The starting design was a 116-residue nanobody that sat across a loop and the neighboring strands of its target, 4a-hydroxytetrahydrobiopterin dehydratase from Paracoccaceae.

Target sequence: MTAVCLPCSEATPRLVPDDCRARMGGLHSDWVLDPAATCITRSFAFKGFAKPVQLANLCAWYAEKSGHHPDIAFGWGYARVTYTTHEIGGLSEVDFATAEGLDRLLA

Starting nanobody: QVQLQESGGGLVQAGGSLRLSCAASGNTSIIDSSGWYRQAPGKEREFVAGIKGGRTVYADSVKGRFTISRDNAKNTVYLQMNSLKPEDTAVYYCAAYSLQYVKIYWGQGTQVTVSS

This is the structural model for those sequences.
């Protein structure tokens, strides 16, 4: 279960890169932190188009429930989910908490 | 595919400066962000600096001394290292990230040695 978080704003605390790297250990191993510590992304491989669409719909449903929305991309054979806190141009606690919740949902 | 090649490392006395370069080749249009990492003997690879668009981020240990920059026309990322200390001694690795492929590309590394 994702903990209830305050809505993100310009005042949301930004995690420093070392904190972001440390928090990756609590996520599924497929999550990737970009070198500038601005986002985390998980990619999924599938056969065909139906499963990518199903995953995208699940992530959209979860985003509405949790109150924190990723960027979702998908196509034939893949889906991609990216968390970032747009208001600060980087990563915050809610990005990691929400990603942990998604990992639990998909487990 | 993206290939990264670091250059500019070497031996320098404490207090000195070096400028590292990271030239990207191949399908460079997929690169969304870049960074520098370093690894000293017996230690884990650690973050040094990152750049995405015009935004830069630094490890606390190098803030104020190191500057990351990018020349888009040359597909090259730089790390200007000033006021070098013996604890900066490490192999420095360039990293590039593609969101499209969710992949980090690494260079081969360049040795920086700072003598006291």
């Amino acid at each position: 279960m994702t903990a209830v978080c305050l809505p993100c704003s310009e005042a949301t605390p930004r995690l420093v890169p070392d904190d972001c790297r440390a928090r990756m250990g609590g996520l599924h191993s497929d999550w990737v932190l970009d070198p500038a510590a601005t986002c985390i992304t998980r990619s999924f491989a599938f056969k065909g188009f139906a499963k990518p669409v199903q995953l995208a719909n699940l992530c959209a449903w979860y985003a509405e429930k949790s109150g924190h929305h990723p960027d979702i991309a998908f196509g034939w054979g893949y889906a991609r989910v990216t968390y970032t806190t747009h208001e600060i141009g980087g990563l915050s606690e809610v990005d990691f908490a929400t990603a942990e919740g998604l990992d639990r949902l998909l487990a | 595919q993206v290939q990264l090649q670091e250059s500019g490392g070497g031996l320098v006395q404490a207090g000195g400066s070096l400028r590292l370069s990271c030239a990207a080749s191949g399908n460079t249009s997929i690169i969304d962000s870049s960074g520098w990492y370093r690894q000293a003997p017996g230690k884990e690879r650690e973050f040094v600096a990152g750049i995405k668009g015009g935004r830069t981020v630094y490890a606390d240990s190098v803030k104020g001394r190191f500057t990351i920059s990018r020349d888009n026309a040359k597909n090259t990322v730089y790390l200007q290292m000033n006021s070098l200390k013996p604890e900066d001694t490490a192999v420095y690795y360039c990293a590039a990230y593609s969101l499209q492929y969710v992949k980090i590309y690494w260079g081969q590394g360049t040795q920086v040695t700072v003598s006291s």

Every complex described here was modeled, so all binding outcomes are predictions rather than measurements. Residues are numbered sequentially along each chain, without an antibody numbering scheme.

The binder's CDR3 loop laid Tyr97 over target residues Val32, Asp34 and Pro35, with Ala95 and Ile104 alongside, while its Leu99 and Val102 reached the strands carrying target Thr41 and Arg80. From the binder's framework, Tyr37 and Phe47 leaned on a target helix at Arg21 and Pro17, respectively. Each variant was built on the best design so far, the working design, and compared with it.

The first change was p.Val57Ile in CDR2, where the valine rested against target Pro17. With this change, the binder's predicted hold on the target tightened. Isoleucine kept the Pro17 contact and also reached target Arg14, while binder Ile104 picked up target Pro35. The extra carbon may have improved the fit in this setting, and the variant became the working design.

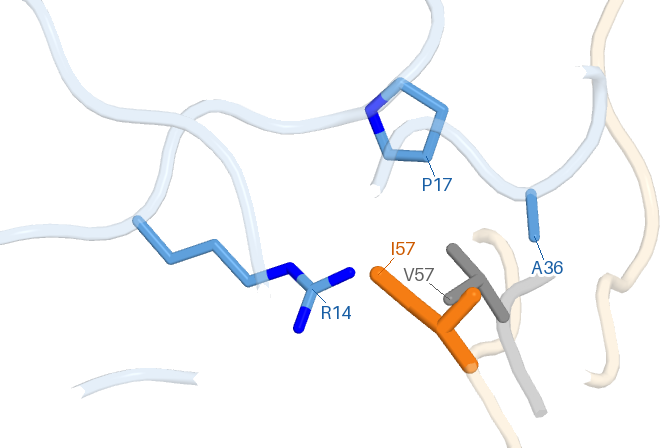
The p.Val57Ile change near Arg14, Pro17 and Ala36, with the old side chain gray, the new one orange and these target residues blue. Throughout, dashed lines are the polar contacts of just the one model drawn; only those that persist from model to model count as bonds in the text.

In CDR1, p.Ser34Pro replaced a serine that only grazed target Ala36. Introducing it brought a steep decline in predicted binding. Binder Ser33 and Ile57 gained contacts with the target loop, but Leu99 lost its packing against target Thr41. Proline restricts the backbone and lacks an amide hydrogen, so it may have distorted the binder locally.

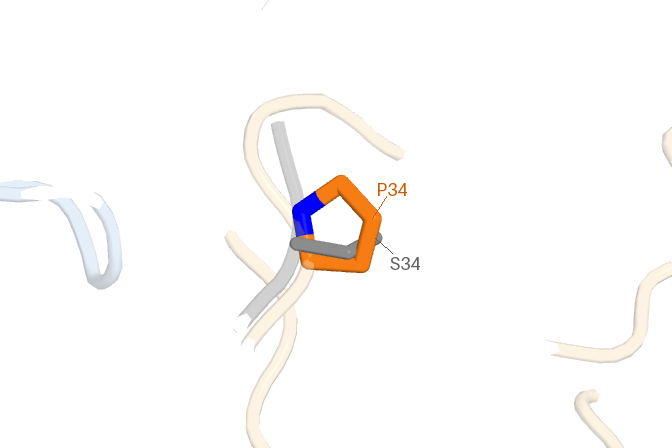
The p.Ser34Pro change, with no target residue near enough to draw.

Next came p.Tyr97Trp. The tyrosine covered target Val32, Asp34 and Pro35 and hydrogen-bonded to Thr41. According to the structural model, the change sharply decreased binding. The variant could not be placed reliably on the target, so its contacts are unknown, but tryptophan's double ring was plausibly too large for the site.

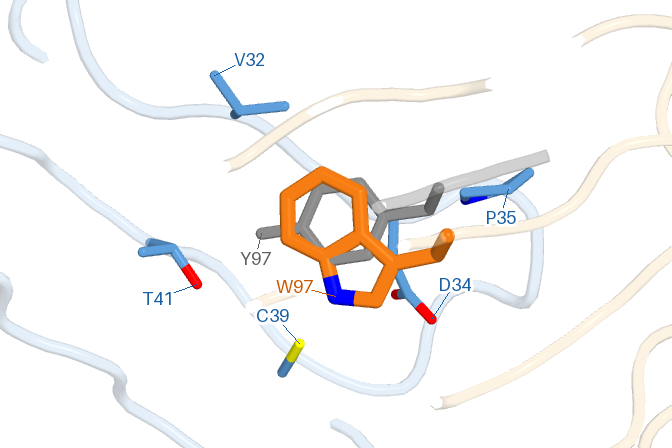
The p.Tyr97Trp change among target Val32, Asp34, Pro35 and Thr41.

The CDR2 pair p.Gly50Asp/p.Ile57Phe altered a glycine that brushed target Ala36 and the isoleucine lying against target Arg14 and Pro17. Think of this pair as a major downgrade to predicted binding. No dependable bound arrangement emerged. A carboxylate where there had been no side chain could have been costly, as could a bulky ring, and the two effects could not be separated.

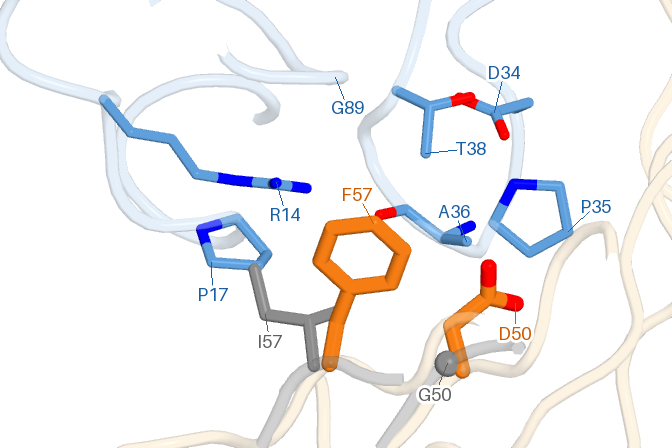
The p.Gly50Asp/p.Ile57Phe variant laid onto the earlier pose, near target Arg14, Pro17 and Ala36.

Back in CDR3, p.Ile104Val shortened a side chain that touched target Val32 and Pro35. So here was the deal with this variant: it was predicted to bind better, and it became the working design. Valine kept Pro35 but let go of Val32, and binder Gln100 lost a backbone hydrogen bond with target Arg80. Those losses do not explain the gain.

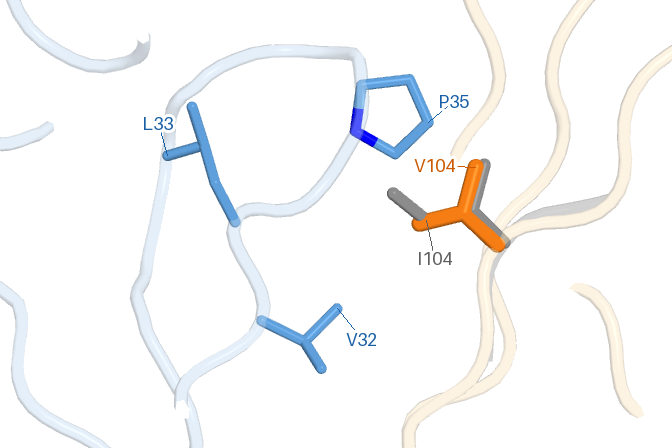
The p.Ile104Val change beside target Val32, Leu33 and Pro35.

The p.Gly35Arg change put a long, charged side chain on a CDR1 glycine that had only faint contact with target Pro35. With arginine there, the modeled hold loosened drastically, and the binder had no trustworthy placement. There was probably too little room for so large a residue.

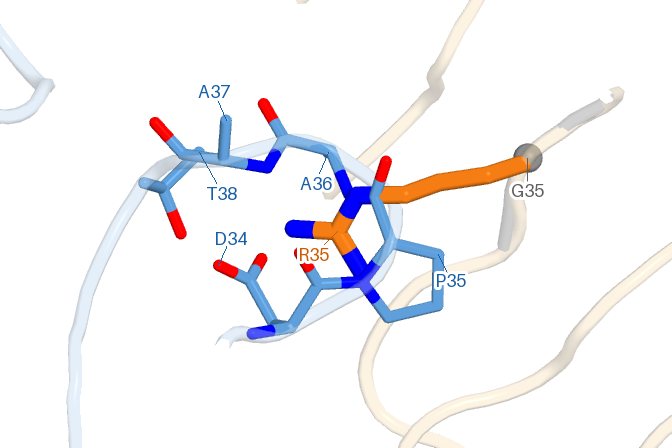
The p.Gly35Arg variant laid onto the earlier pose, beside target residues Asp34 through Thr38.

In p.Leu99Gln/p.Gln100Thr, the original leucine sat against target Thr41, and the original glutamine skimmed target Arg80. Making both changes produced no real shift in predicted binding, and neither was kept. The new Gln99 hydrogen-bonded to target Thr41 and Thr82, while Thr100 stayed at the fringe of Arg80. Polar bonds may have roughly replaced the lost nonpolar packing.

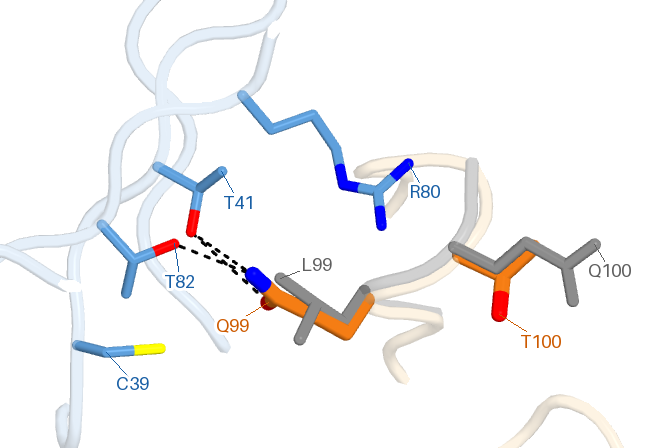
The p.Leu99Gln/p.Gln100Thr changes with target Thr41, Arg80 and Thr82.

The p.Ser33Thr change added a methyl group to a CDR1 serine that hydrogen-bonded to target Asp34. In the model, this left binding essentially unaffected, so serine stayed. Threonine nestled against target Asp34, Pro35 and Ala36 in place of the hydrogen bond, apparently an even trade.

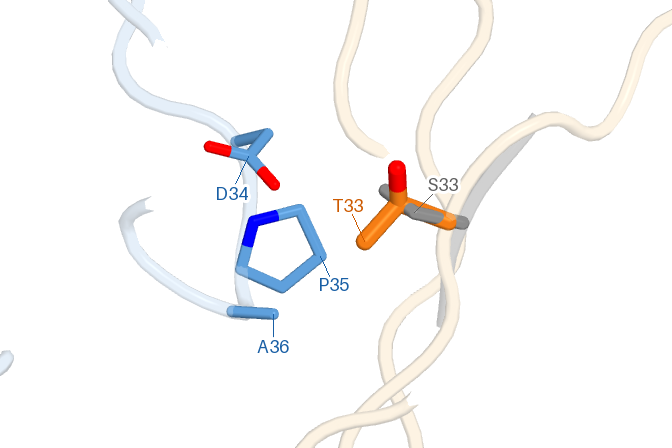
The p.Ser33Thr change against target Asp34, Pro35 and Ala36.

The same serine, with its bond to target Asp34, changed again in p.Ser33Tyr/p.Gly50Leu, along with the glycine at the edge of target Ala36. This pair amounted to a severe downgrade in computed binding, with no reliable complex to inspect. Both changes added bulk facing the same target loop, which suggests crowding, though either could have been responsible.

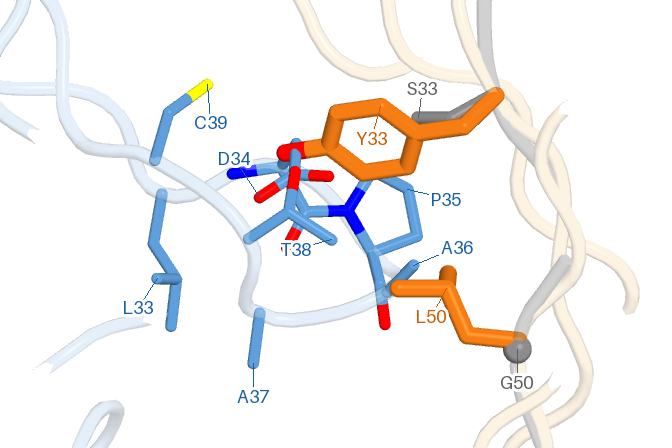
The p.Ser33Tyr/p.Gly50Leu variant laid onto the earlier pose, along target residues Leu33 through Cys39.

The p.Leu99Arg/p.Val104Met variant lengthened two CDR3 side chains, which had rested on target Thr41 and Pro35, respectively. The upshot was that it was expected to bind far worse. The binder shifted, with Arg99 hydrogen-bonding to target His86 and Met104 lying across target Val32, Asp34 and Pro35. Other contacts formed too, but binder Tyr37 and Arg45 lost theirs with target Arg21, and Tyr37 traded a hydrogen bond to the backbone of target Pro35 for one to Leu33. The new contacts seemingly failed to pay for the rearrangement, which could not be pinned on either change alone.

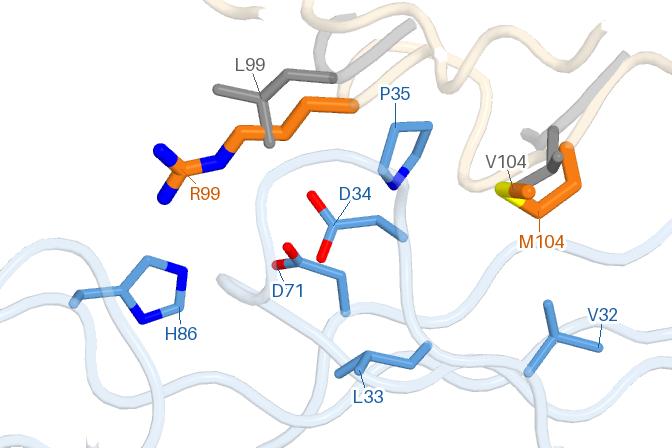
The p.Leu99Arg/p.Val104Met changes, with the old binder laid onto the new pose, near target Val32, Asp34, Pro35 and His86.

The p.Ser34Val change revisited the binder serine that lightly touched target Pro35 and Ala36. With valine in place, the predicted hold was about the same, and the change was set aside. Contact remained just as faint. That tolerance suggests proline's earlier penalty came from its backbone constraints more than from losing the serine hydroxyl.

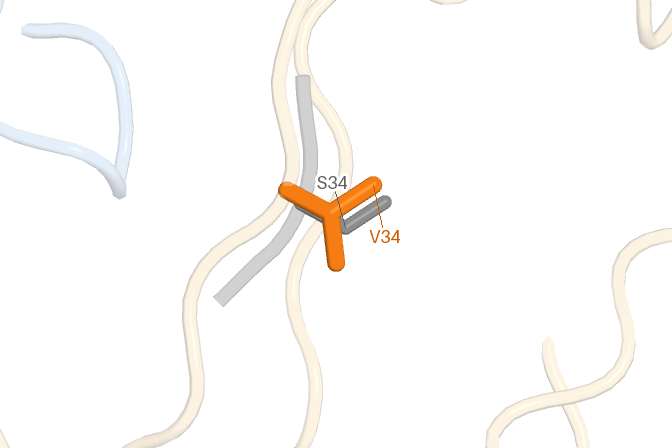
The p.Ser34Val change, with no target residue within drawing distance.

In p.Ile51Met/p.Tyr97Phe, the CDR2 isoleucine scarcely reached target Ala36, while the tyrosine lay over target Val32, Asp34 and Pro35 and bonded to Thr41. Introducing the pair gave an improvement in predicted binding, and both changes entered the working design. Met51 remained peripheral, Phe97 kept the ring contacts without the hydrogen bond, and binder Val104 slipped off target Pro35. The hydroxyl thus looked dispensable, perhaps because its bond did little to repay the cost of shedding water. Neither change was tested alone, so the credit belongs to the pair.

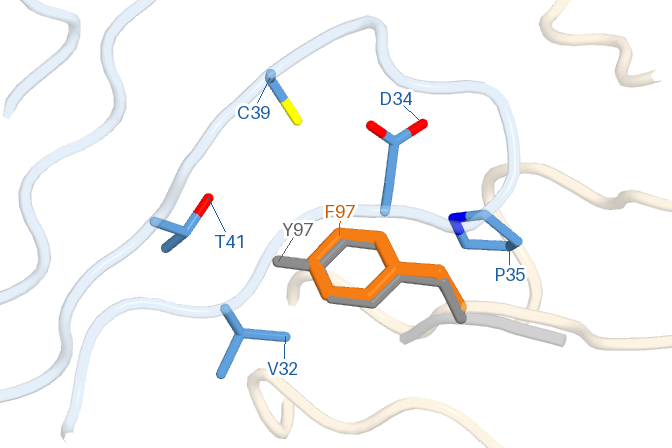
The p.Tyr97Phe change among target Val32, Asp34, Pro35 and Thr41.

The reversal p.Ile57Val trimmed the isoleucine spanning target Arg14 and Pro17. According to the model, binding was about the same, and isoleucine was retained. Valine touched Arg14 this time and gave up Pro17. The earlier advantage of isoleucine may therefore have depended on the rest of the binder.

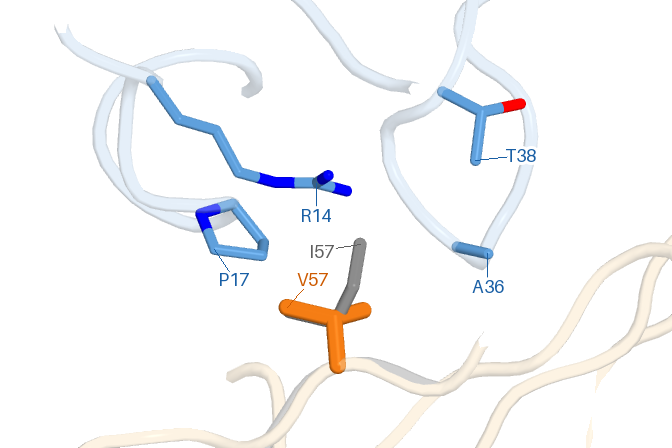
The p.Ile57Val change near target Arg14, Pro17, Ala36 and Thr38.

The p.Ile57Ala/p.Phe97Trp variant cut back that same contact with target Arg14 and Pro17 and enlarged the ring over target Val32, Asp34 and Pro35. Consider it a large downgrade to predicted binding. The model found no convincing placement, echoing the earlier tryptophan at binder position 97, although alanine may have added to the damage.

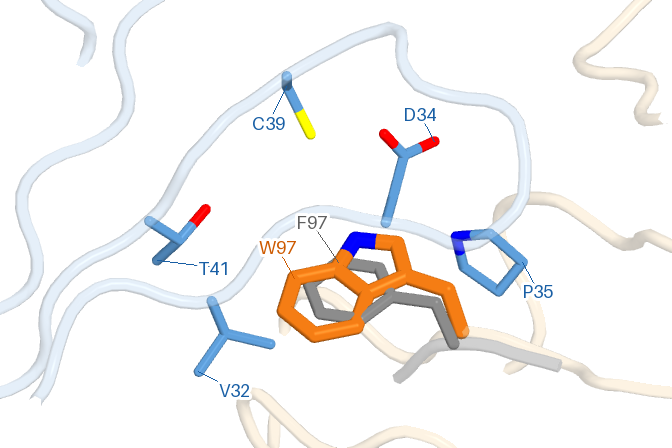
The p.Phe97Trp change beside target Val32, Asp34, Pro35 and Thr41.

The p.Leu99Gly change removed a side chain that by now pressed against target Thr41 and Arg80. The story with this variant was that it bound worse in the model. Binder Gly99 and Gln100 made backbone hydrogen bonds with target Arg80, but these apparently could not replace the leucine's packing. Glycine may also have made CDR3 floppier.

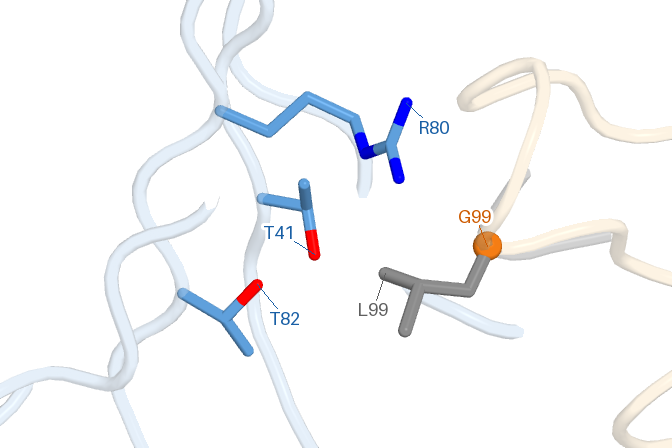
The p.Leu99Gly change near target Thr41, Arg80 and Thr82.

The p.Phe97His/p.Val102Gln variant made two CDR3 residues more polar. The phenylalanine covered target Val32, Asp34 and Pro35, and the valine sat among target Val32, Thr41, Ser43 and Arg80. With these changes, the predicted hold loosened greatly, leaving no credible bound structure. Burying polar groups without good partners is a likely reason, though the share of each change is unknown.

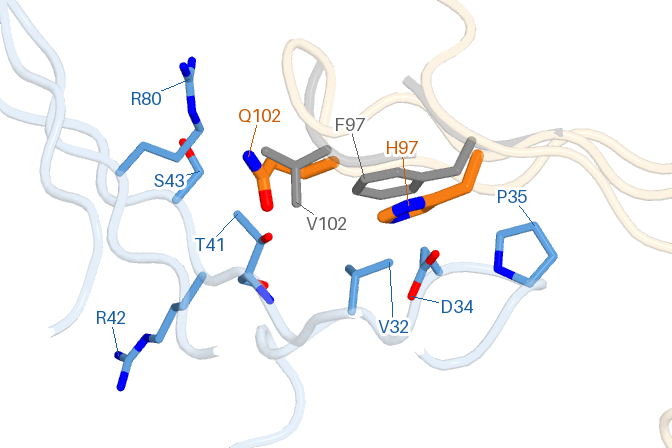
The p.Phe97His/p.Val102Gln variant laid onto the earlier pose, near target Val32, Pro35, Thr41, Ser43 and Arg80.

The best design overall carried p.Ile51Met/p.Val57Ile/p.Tyr97Phe/p.Ile104Val. It was predicted to bind far better than the start, and its interface was modeled with confidence.

Final sequence: QVQLQESGGGLVQAGGSLRLSCAASGNTSIIDSSGWYRQAPGKEREFVAGMKGGRTIYADSVKGRFTISRDNAKNTVYLQMNSLKPEDTAVYYCAAFSLQYVKVYWGQGTQVTVSS

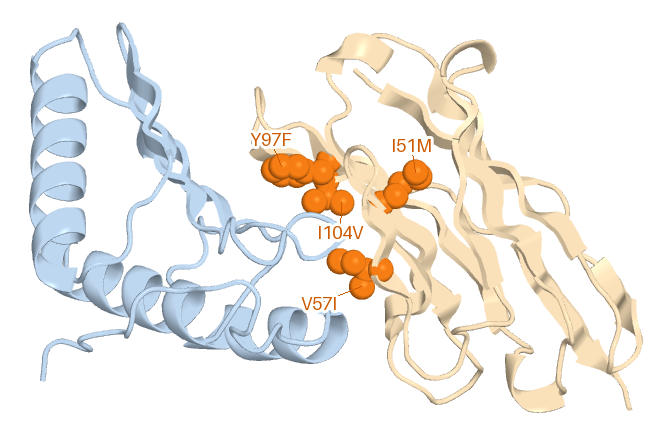
The whole final complex, with the target pale blue, the binder pale orange and the side chains that differ from the start as orange spheres.

For this target, the predictions favor compact nonpolar packing on its Val32 to Pro35 loop and the strand surface around Thr41 and Arg80. On the binder, that means a single six-membered aromatic ring at 97, valine at 102 and a side chain that reaches the strands at 99, where leucine served and glutamine was tolerated alongside Thr100. Valine was preferred to isoleucine at 104, and Met51 came along with Phe97. Around this core, the models favor isoleucine or valine at binder 57 near target Arg14 and Pro17, serine or threonine at binder 33 facing target Asp34, and framework Tyr37, Arg45 and Phe47 left in place against the target helix.

The predictions argue against tryptophan at binder position 97, proline at 34, arginine at 35 and glycine at 99. With less certainty, since these changes came in pairs, they also discourage bulk at 33 and 50, phenylalanine or alanine at 57, long side chains at 99 and 104, and polar replacements at 97 and 102.